Target, the putative plasmid stabilisation system protein from Acetobacteraceae (residues unprefixed): MELIYEPAALRDLKGLPKADAKRIMEALRLVVDRYPQRQSFVTEMQGAPGYWRLRKGDWRAIYRQTGTTIEVIRIGKRGEIYE

Starting antibody Fv (heavy chain H:, light chain L:, each numbered sequentially): VH: EVQLVESGGGLVQPGGSLRLSCAASGFTFSSRYMNWVRQAPGKGLEWVGEIDSKPNSYTTHYAESVKGRFTISRDDSKNSLYLQMNSLKTEDTAVYYCARIVLYYSIKKNEYYTEMPWGQGTTVTVSS VL: DIVMTQTPLSLSVTPGQPASISCKSSQSLVLAGWITILNWVLQKPGQSPQRLIYEASKRFSGVPDRFSGSGSGTDFTLKISRVEAEDVGVYYCMQIYGLLTFGQGTKLEIK

Predicted starting complex, target first:
């Protein structure tokens, strides 16, 4: 299982408080480290097969899963990124 | 394995136009940022521009030296990246590369690393 | 845009001697307070750039241990402890913390 950050997600992380950015990155690592166990803080997005939303406090990460690869697309506040 | 193959380079007059293509394989093209990078003869690497993936609305950014003259596009159904170059100048003479950028997290090493696979390039010569 | 400044732009080195290349970024490349997103690449004559160093100081697989990187924040250094003929080429620092940018390149030659 591979975890990839696209440049847009990296740029989103720069806009977060450092502690929150670290928490989101740690949560994403847990998704990969514990695969195939589904974590309680992720939900597959309705109407978008293979796309997932990760929740940590007010922060959300959107990622796509293709095979053994998890690709982080965007990170932002609740309500500010695609839901 | 990731492969990127550029094509469409050639000789063109100043003020002319040329369209470059990049054929991609070995990764999920539709979900990836893609870049064009160029290198003039005897000069360093210069970023030309980028295009985001469909989930991020194909947003583009360009180097100031090409803004308004170059347009990056993609066709996800053909795993292809394009560079439309208009109003070409002699300083646009270069080898043009397409490149994919990603930050990986390695479970085995518990580390983050950047990978940027490159094509072999296609040569554009702009001269009278 | 993040400006990457390399010094020197050219080096001529006797085989077996050390080489050192400096790279300075116009802003910090530290992500989330702890990850430095700075890479070094080598472009050998007639080839595409090849990876050397990631996270400022870590070697990619297959890169000889005579290559070492150091620095954080805005000031970075690539060192070659003993230059060999195969090390000839142009060395670039690069970053993806913002829009992709490269240093000007440092041409390494054997004298």
């Amino acid at each position: 299982m591979e975890l990839i950050y696209e440049p847009a997600a990296l740029r989103d992380l720069k806009g977060l408080p450092k502690a929150d950015a670290k928490r989101i990155m740690e949560a994403l690592r847990l998704v990969v480290d514990r695969y195939p166990q589904r974590q309680s803080f992720v939900t597959e997005m309705q109407g978008a097969p293979g796309y997932w939303r990760l929740r940590k406090g007010d922060w959300r990460a959107i990622y796509r899963q293709t095979g053994t690869t998890i690709e982080v697309i965007r990170i932002g506040k609740r309500g500010e990124i695609y839901e | 394995e990731v492969q990127l193959v550029e094509s469409g380079g050639g000789l063109v007059q100043p003020g002319g136009s040329l369209r470059l293509s990049c054929a991609a394989s070995g990764f999920t093209f539709s979900s990836r940022y893609m870049n064009w990078v160029r290198q003039a003869p005897g000069k360093g690497l210069e970023w030309v521009g980028e295009i985001d993936s469909k989930p991020n609305s194909y947003t583009t950014h360009y180097a100031e030296s090409v803004k308004g003259r170059f347009t990056i596009s993609r066709d996800d159904s053909k795993n292809s990246l394009y560079l439309q170059m208009n109003s070409l100048k002699t300083e646009d003479t270069a080898v043009y590369y397409c490149a994919r950028i990603v930050l990986y997290y390695s479970i085995k090493k518990n580390e983050y690393y950047t990978e940027m696979p490159w094509g072999q390039g296609t040569t554009v010569t702009v001269s009278s | 845009d993040i400006v990457m400044t390399q010094t020197p732009l050219s080096l001529s080195v006797t085989p077996g001697q050390p080489a050192s290349i400096s790279c300075k970024s116009s802003q910090s490349l530290v992500l989330a307070g702890w990850i430095t997103i700075l890479n070094w690449v080598l472009q050998k004559p007639g080839q595409s750039p090849q990876r050397l160093i990631y996270e400022a100081s870590k070697r990619f697989s297959g890169v000889p241990d005579r290559f070492s990187g150091s620095g954080s924040g805005t000031d970075f250094t690539l060192k070659i402890s003993r230059v060999e003929a195969e090390d000839v080429g142009v060395y670039y620092c690069m970053q993806i913390y913002g829009l992709l940018t490269f240093g000007q390149g440092t041409k390494l030659e054997i004298k």

All structures and binding outcomes here were predicted by computation, not measured.

## Candidate 1: H:Tyr33Gln and L:Leu31Trp

In the H:Tyr33Gln, L:Leu31Trp variant, predicted recognition of the target was essentially unchanged. In CDR-H1, glutamine kept the backbone hydrogen bond to Glu6 and the contact with Pro7. In CDR-L1, tryptophan still met Leu13 and Met25 and added packing and a hydrogen bond to Leu10. However, L:Ala32 lost Ala21 and L:Ile35 lost Met25, possibly cancelling that gain. Neither mutation was kept.

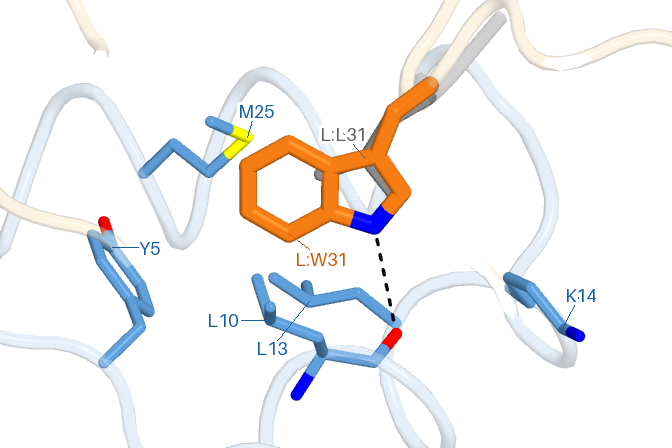
L:Leu31Trp near Leu10, Leu13 and Met25, with the old side chain gray, the new one orange and target residues blue. The close-ups each come from a single predicted structure, whose polar contacts are dashed; the description keeps to bonds found in a majority of the models.

## Candidate 2: H:Arg32Asn

With H:Arg32Asn on the binder, predicted affinity decreased relative to the starting design. This CDR-H1 arginine had formed salt bridges with Glu6 and Glu71, which the short, neutral asparagine hardly reached. H:Ser30 also lost its hydrogen bond to Arg64. The acidic pair probably missed its positive partner, and the mutation was dropped.

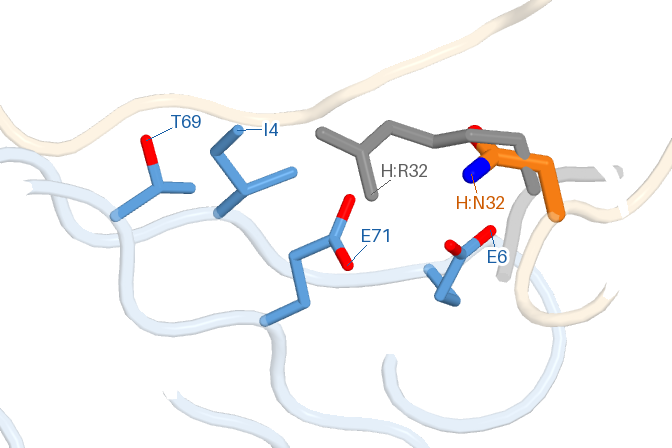
H:Arg32Asn beside Glu6 and Glu71.

## Candidate 3: H:Arg32Ser

Against the starting design, H:Arg32Ser tied on predicted affinity. Serine also gave up both salt bridges, but this time H:Arg100 took them over. This suggested that Glu6 and Glu71 could accept a positive charge from either position. The starting design stayed.

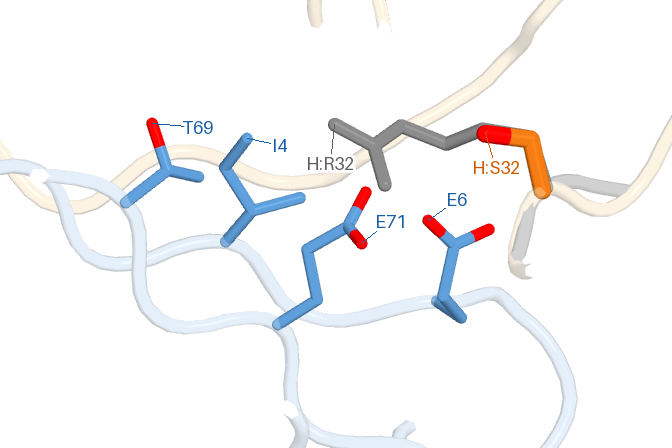
H:Arg32Ser beside Glu6 and Glu71.

## Candidate 4: H:Tyr104Val

For H:Tyr104Val, the predicted binding verdict was strongly favorable. This CDR-H3 residue lay between H:Leu103 and H:Tyr105, whose backbones paired with a target strand at Tyr5 and Leu3. Tyrosine had rested against Glu2 and Ile4. Valine kept only Ile4, while H:Tyr105 gained a hydrogen bond to Asp33. Beta-branched residues favor extended backbones, so valine may have steadied the pairing. This became the best design so far.

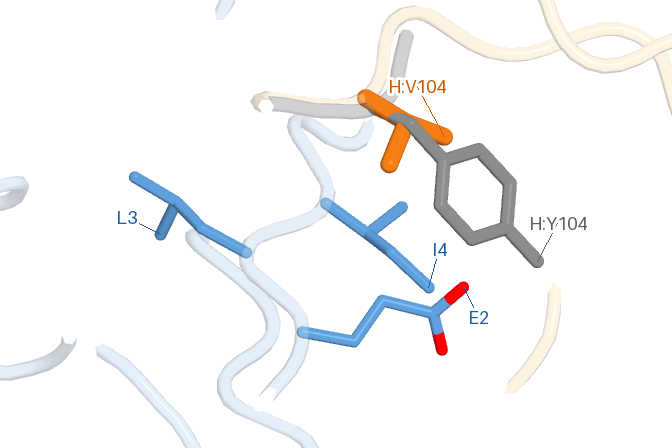
H:Tyr104Val alongside Glu2, Leu3 and Ile4.

## Candidate 5: H:Leu103Ile

Frankly, H:Leu103Ile looked like a large step backward in predicted affinity. Both residues made the backbone hydrogen bond with Tyr5 and packed against Tyr5 and Leu10, so the contacts did not explain the loss. Beta branching was evidently no general recipe for this loop, and leucine stayed.

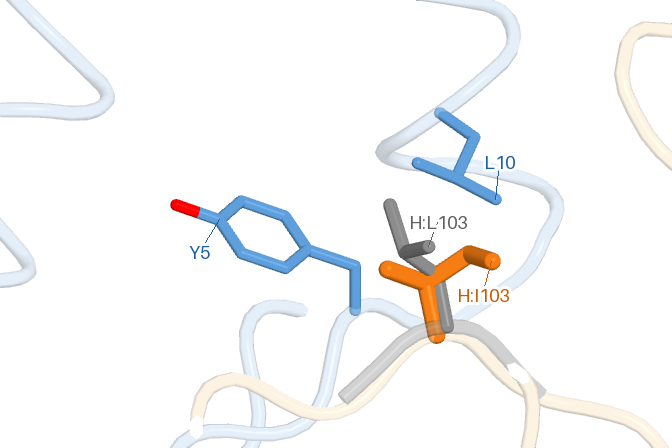
H:Leu103Ile with Tyr5 and Leu10.

## Candidate 6: H:Arg32Tyr and L:Leu99Val

The predicted affinity conferred by H:Arg32Tyr with L:Leu99Val roughly equalled that of the best design so far. Tyrosine traded the Glu71 salt bridge for a hydrogen bond to Glu2 and packing against Ile4, perhaps an even exchange, though nearby contacts shifted too. In CDR-L3, leucine had only grazed Arg11, and valine made no lasting contact. Neither was carried forward.

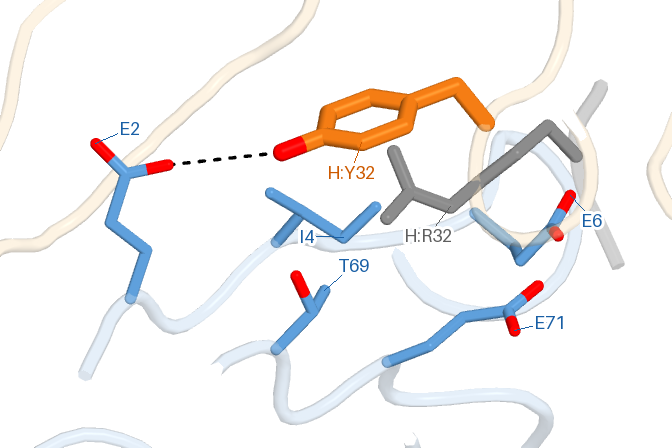
H:Arg32Tyr among Glu2, Ile4, Glu6 and Glu71.

## Candidate 7: H:Asp52Gly and H:Tyr112Arg

In the H:Asp52Gly, H:Tyr112Arg variant, predicted recognition was far poorer. Glycine removed a CDR-H2 negative charge close to Glu6, ordinarily a relief. In CDR-H3, however, tyrosine had covered Tyr5 and Met25 and hydrogen-bonded to Arg29, whereas arginine found no stable partner. Contacts with Arg64 and Asp33 were also lost. Removing the aromatic ring was a plausible cause, but neither mutation was tested alone. Both were discarded.

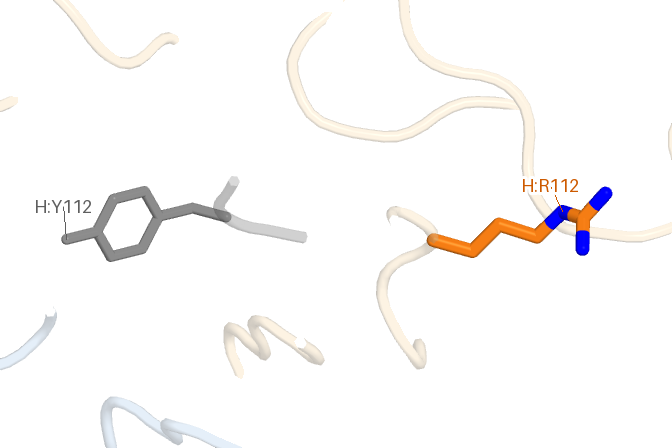
H:Tyr112Arg, with the old binder overlaid on the new pose and no target residue near enough to draw.

## Candidate 8: H:Tyr33Leu

With H:Tyr33Leu, computed affinity increased relative to the best design so far. In that design, tyrosine had only packed against Pro7. Leucine kept this contact and restored the backbone hydrogen bond to Glu6, and H:Arg32 regained its Glu6 salt bridge. Meanwhile, Lys14 switched its hydrogen bond from L:Tyr97 to L:Gln27. A smaller hydrophobic side chain may have let CDR-H1 settle more snugly. The mutation was kept.

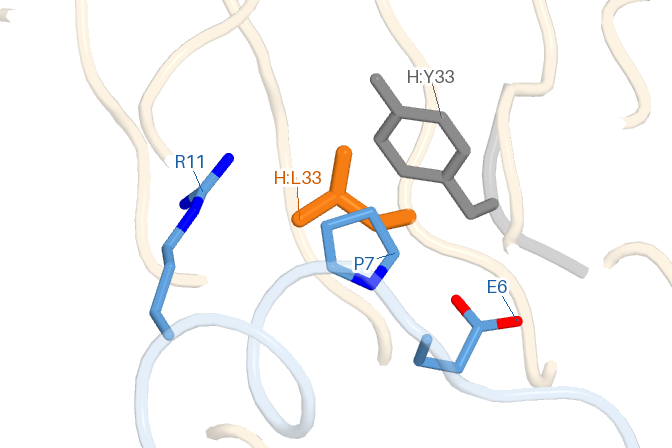
H:Tyr33Leu near Glu6, Pro7 and Arg11.

## Candidate 9: H:Glu50Tyr

Against the best design so far, H:Glu50Tyr lost on predicted affinity. The CDR-H2 glutamate had formed a salt bridge with Arg11 on a target helix, which tyrosine merely brushed. The bond from L:Gln27 to Lys14 also disappeared. The broken charge pair was the likely cost, and glutamate stayed.

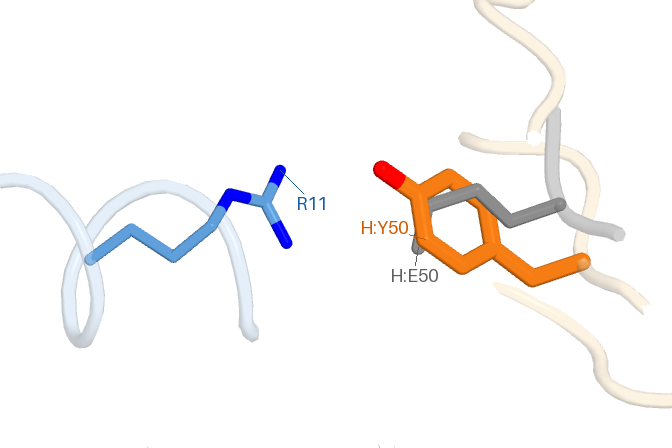
H:Glu50Tyr next to Arg11.

## Candidate 10: H:Arg32Ser and L:Tyr97Leu

For H:Arg32Ser with L:Tyr97Leu, the modelled binding verdict was favorable. H:Arg100 again took over the salt bridges to Glu6 and Glu71. In CDR-L3, leucine lay against Lys14 as tyrosine had, plausibly suiting the lysine's hydrocarbon stem, and L:Trp34 gained contact with Arg29. Serine's earlier tie hinted that leucine mattered, but that tie arose in a different background, so credit remained uncertain. Both were carried forward.

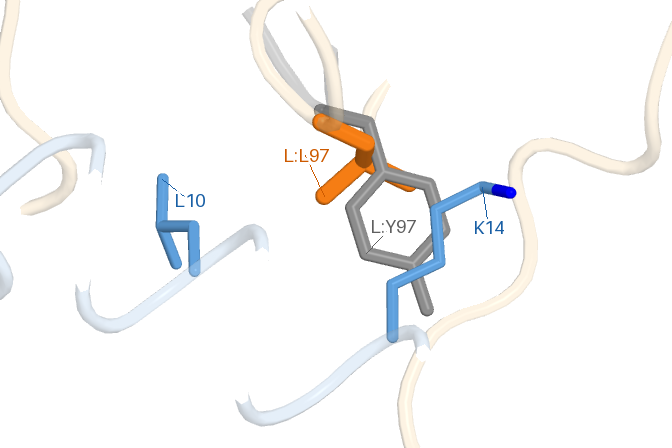
L:Tyr97Leu with Leu10 and Lys14.

## Candidate 11: L:Leu97Met

Honestly, L:Leu97Met looked like a wash in the predictions. Methionine met Lys14 just as leucine had, suggesting that either nonpolar chain would serve. Elsewhere, Arg29 exchanged its contact with L:Trp34 for a hydrogen bond with H:Asn110. Leucine was retained.

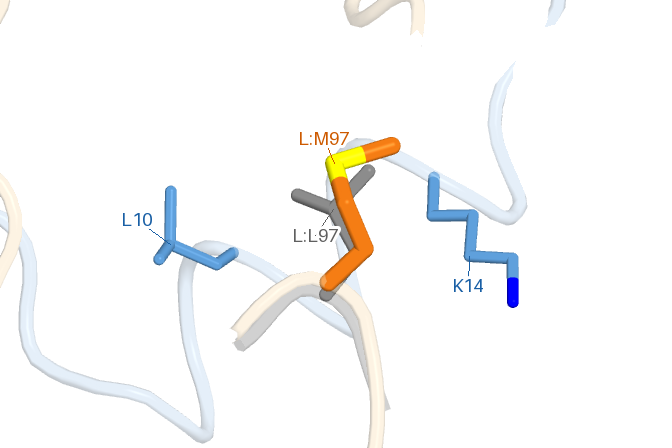
L:Leu97Met with Leu10 and Lys14.

## Candidate 12: H:Tyr113Lys

The expected affinity with H:Tyr113Lys about equalled that of the best design so far. This CDR-H3 tyrosine had only skimmed Glu2, and lysine formed no persistent contact despite its complementary charge. The position seemed peripheral, and the mutation was set aside.

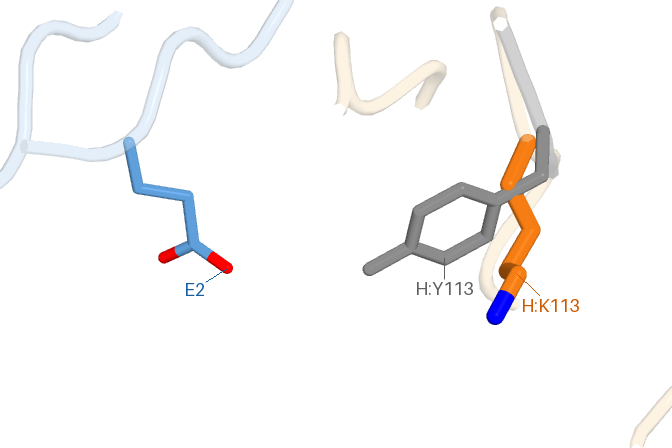
H:Tyr113Lys and the target's Glu2.

## Candidate 13: L:Trp34Phe

In the L:Trp34Phe variant, predicted recognition was intact. Tryptophan in CDR-L1 had leaned on Lys22 and Arg29, while phenylalanine leaned on Lys22 and Met25. Either ring apparently suited this helical face, and tryptophan stayed.

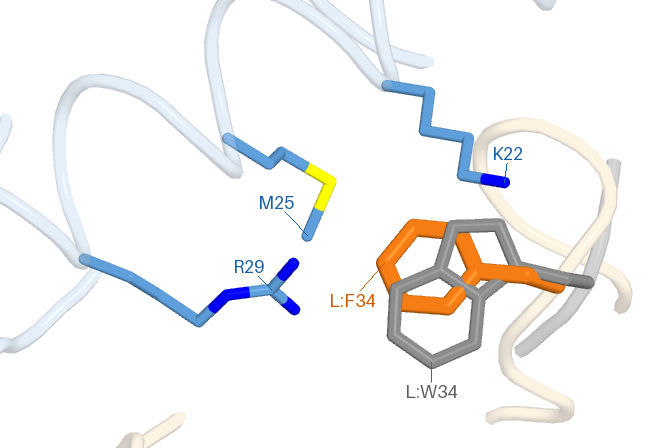
L:Trp34Phe near Lys22, Met25 and Arg29.

## Candidate 14: H:Ile107Lys

With H:Ile107Lys, modelled affinity roughly matched the best design so far. In CDR-H3, isoleucine had made hydrophobic contacts with Met1 and Val32. Lysine instead lay against Asp33 and hydrogen-bonded to its backbone, and H:Tyr105 engaged Asp33 too. These gains may have offset packing lost here and in CDR-L1. The mutation was not kept.

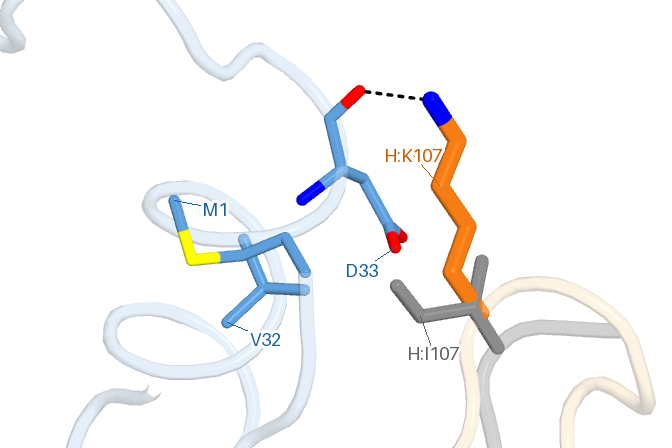
H:Ile107Lys near Met1, Val32 and Asp33.

## Candidate 15: H:Ser30Tyr

Against the best design so far, H:Ser30Tyr tied on computed affinity. Tyrosine preserved this CDR-H1 position's hydrogen bond to Arg64 and added packing there, but H:Ser31 lost its own packing against that arginine. Contact seemed to have simply moved, and serine stayed.

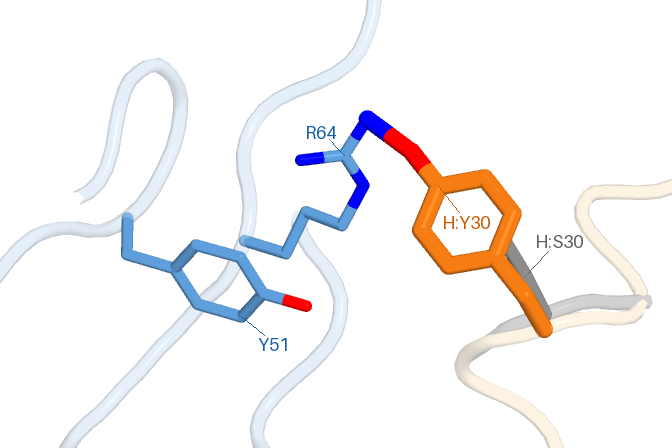
H:Ser30Tyr beside Tyr51 and Arg64.

## The design and its target

Candidate 10 was best overall, with predicted binding far better than the start. It carried H:Arg32Ser, H:Tyr33Leu, H:Tyr104Val and L:Tyr97Leu.

Final sequence: VH: EVQLVESGGGLVQPGGSLRLSCAASGFTFSSSLMNWVRQAPGKGLEWVGEIDSKPNSYTTHYAESVKGRFTISRDDSKNSLYLQMNSLKTEDTAVYYCARIVLVYSIKKNEYYTEMPWGQGTTVTVSS VL: DIVMTQTPLSLSVTPGQPASISCKSSQSLVLAGWITILNWVLQKPGQSPQRLIYEASKRFSGVPDRFSGSGSGTDFTLKISRVEAEDVGVYYCMQILGLLTFGQGTKLEIK

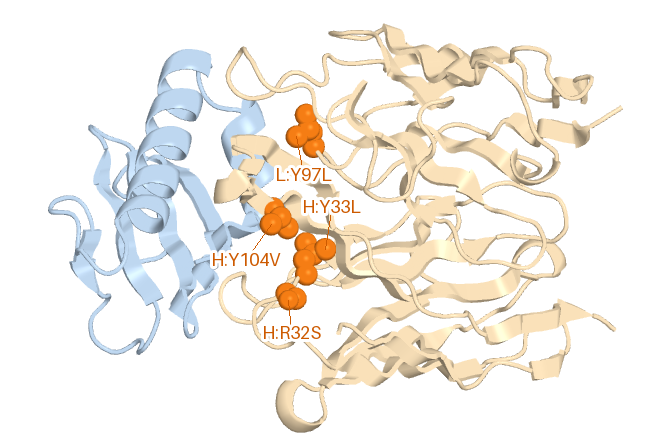
The final complex, with the target pale blue, the binder pale orange and side chains that differ from the start as orange spheres.

The predictions favored a CDR-H3 that paired with the target strand at Leu3 and Tyr5, with leucine at H:103, compact valine at H:104 and tyrosine at H:105. Nonpolar packing surrounded it: H:Tyr112 against Tyr5 and Met25, H:Leu33 against Pro7, leucine or methionine at L:97 against Lys14, and an aromatic ring at L:34 against Lys22. They also favored matched charges, with H:Glu50 facing Arg11 and an arginine, at H:32 or H:100, facing Glu6 and Glu71.

H:30, H:107 and H:113 each tolerated the one replacement tried. The changes to avoid, by prediction, were isoleucine at H:103, a return to tyrosine at H:104, tyrosine at H:50, asparagine at H:32, and glycine at H:52 combined with arginine at H:112.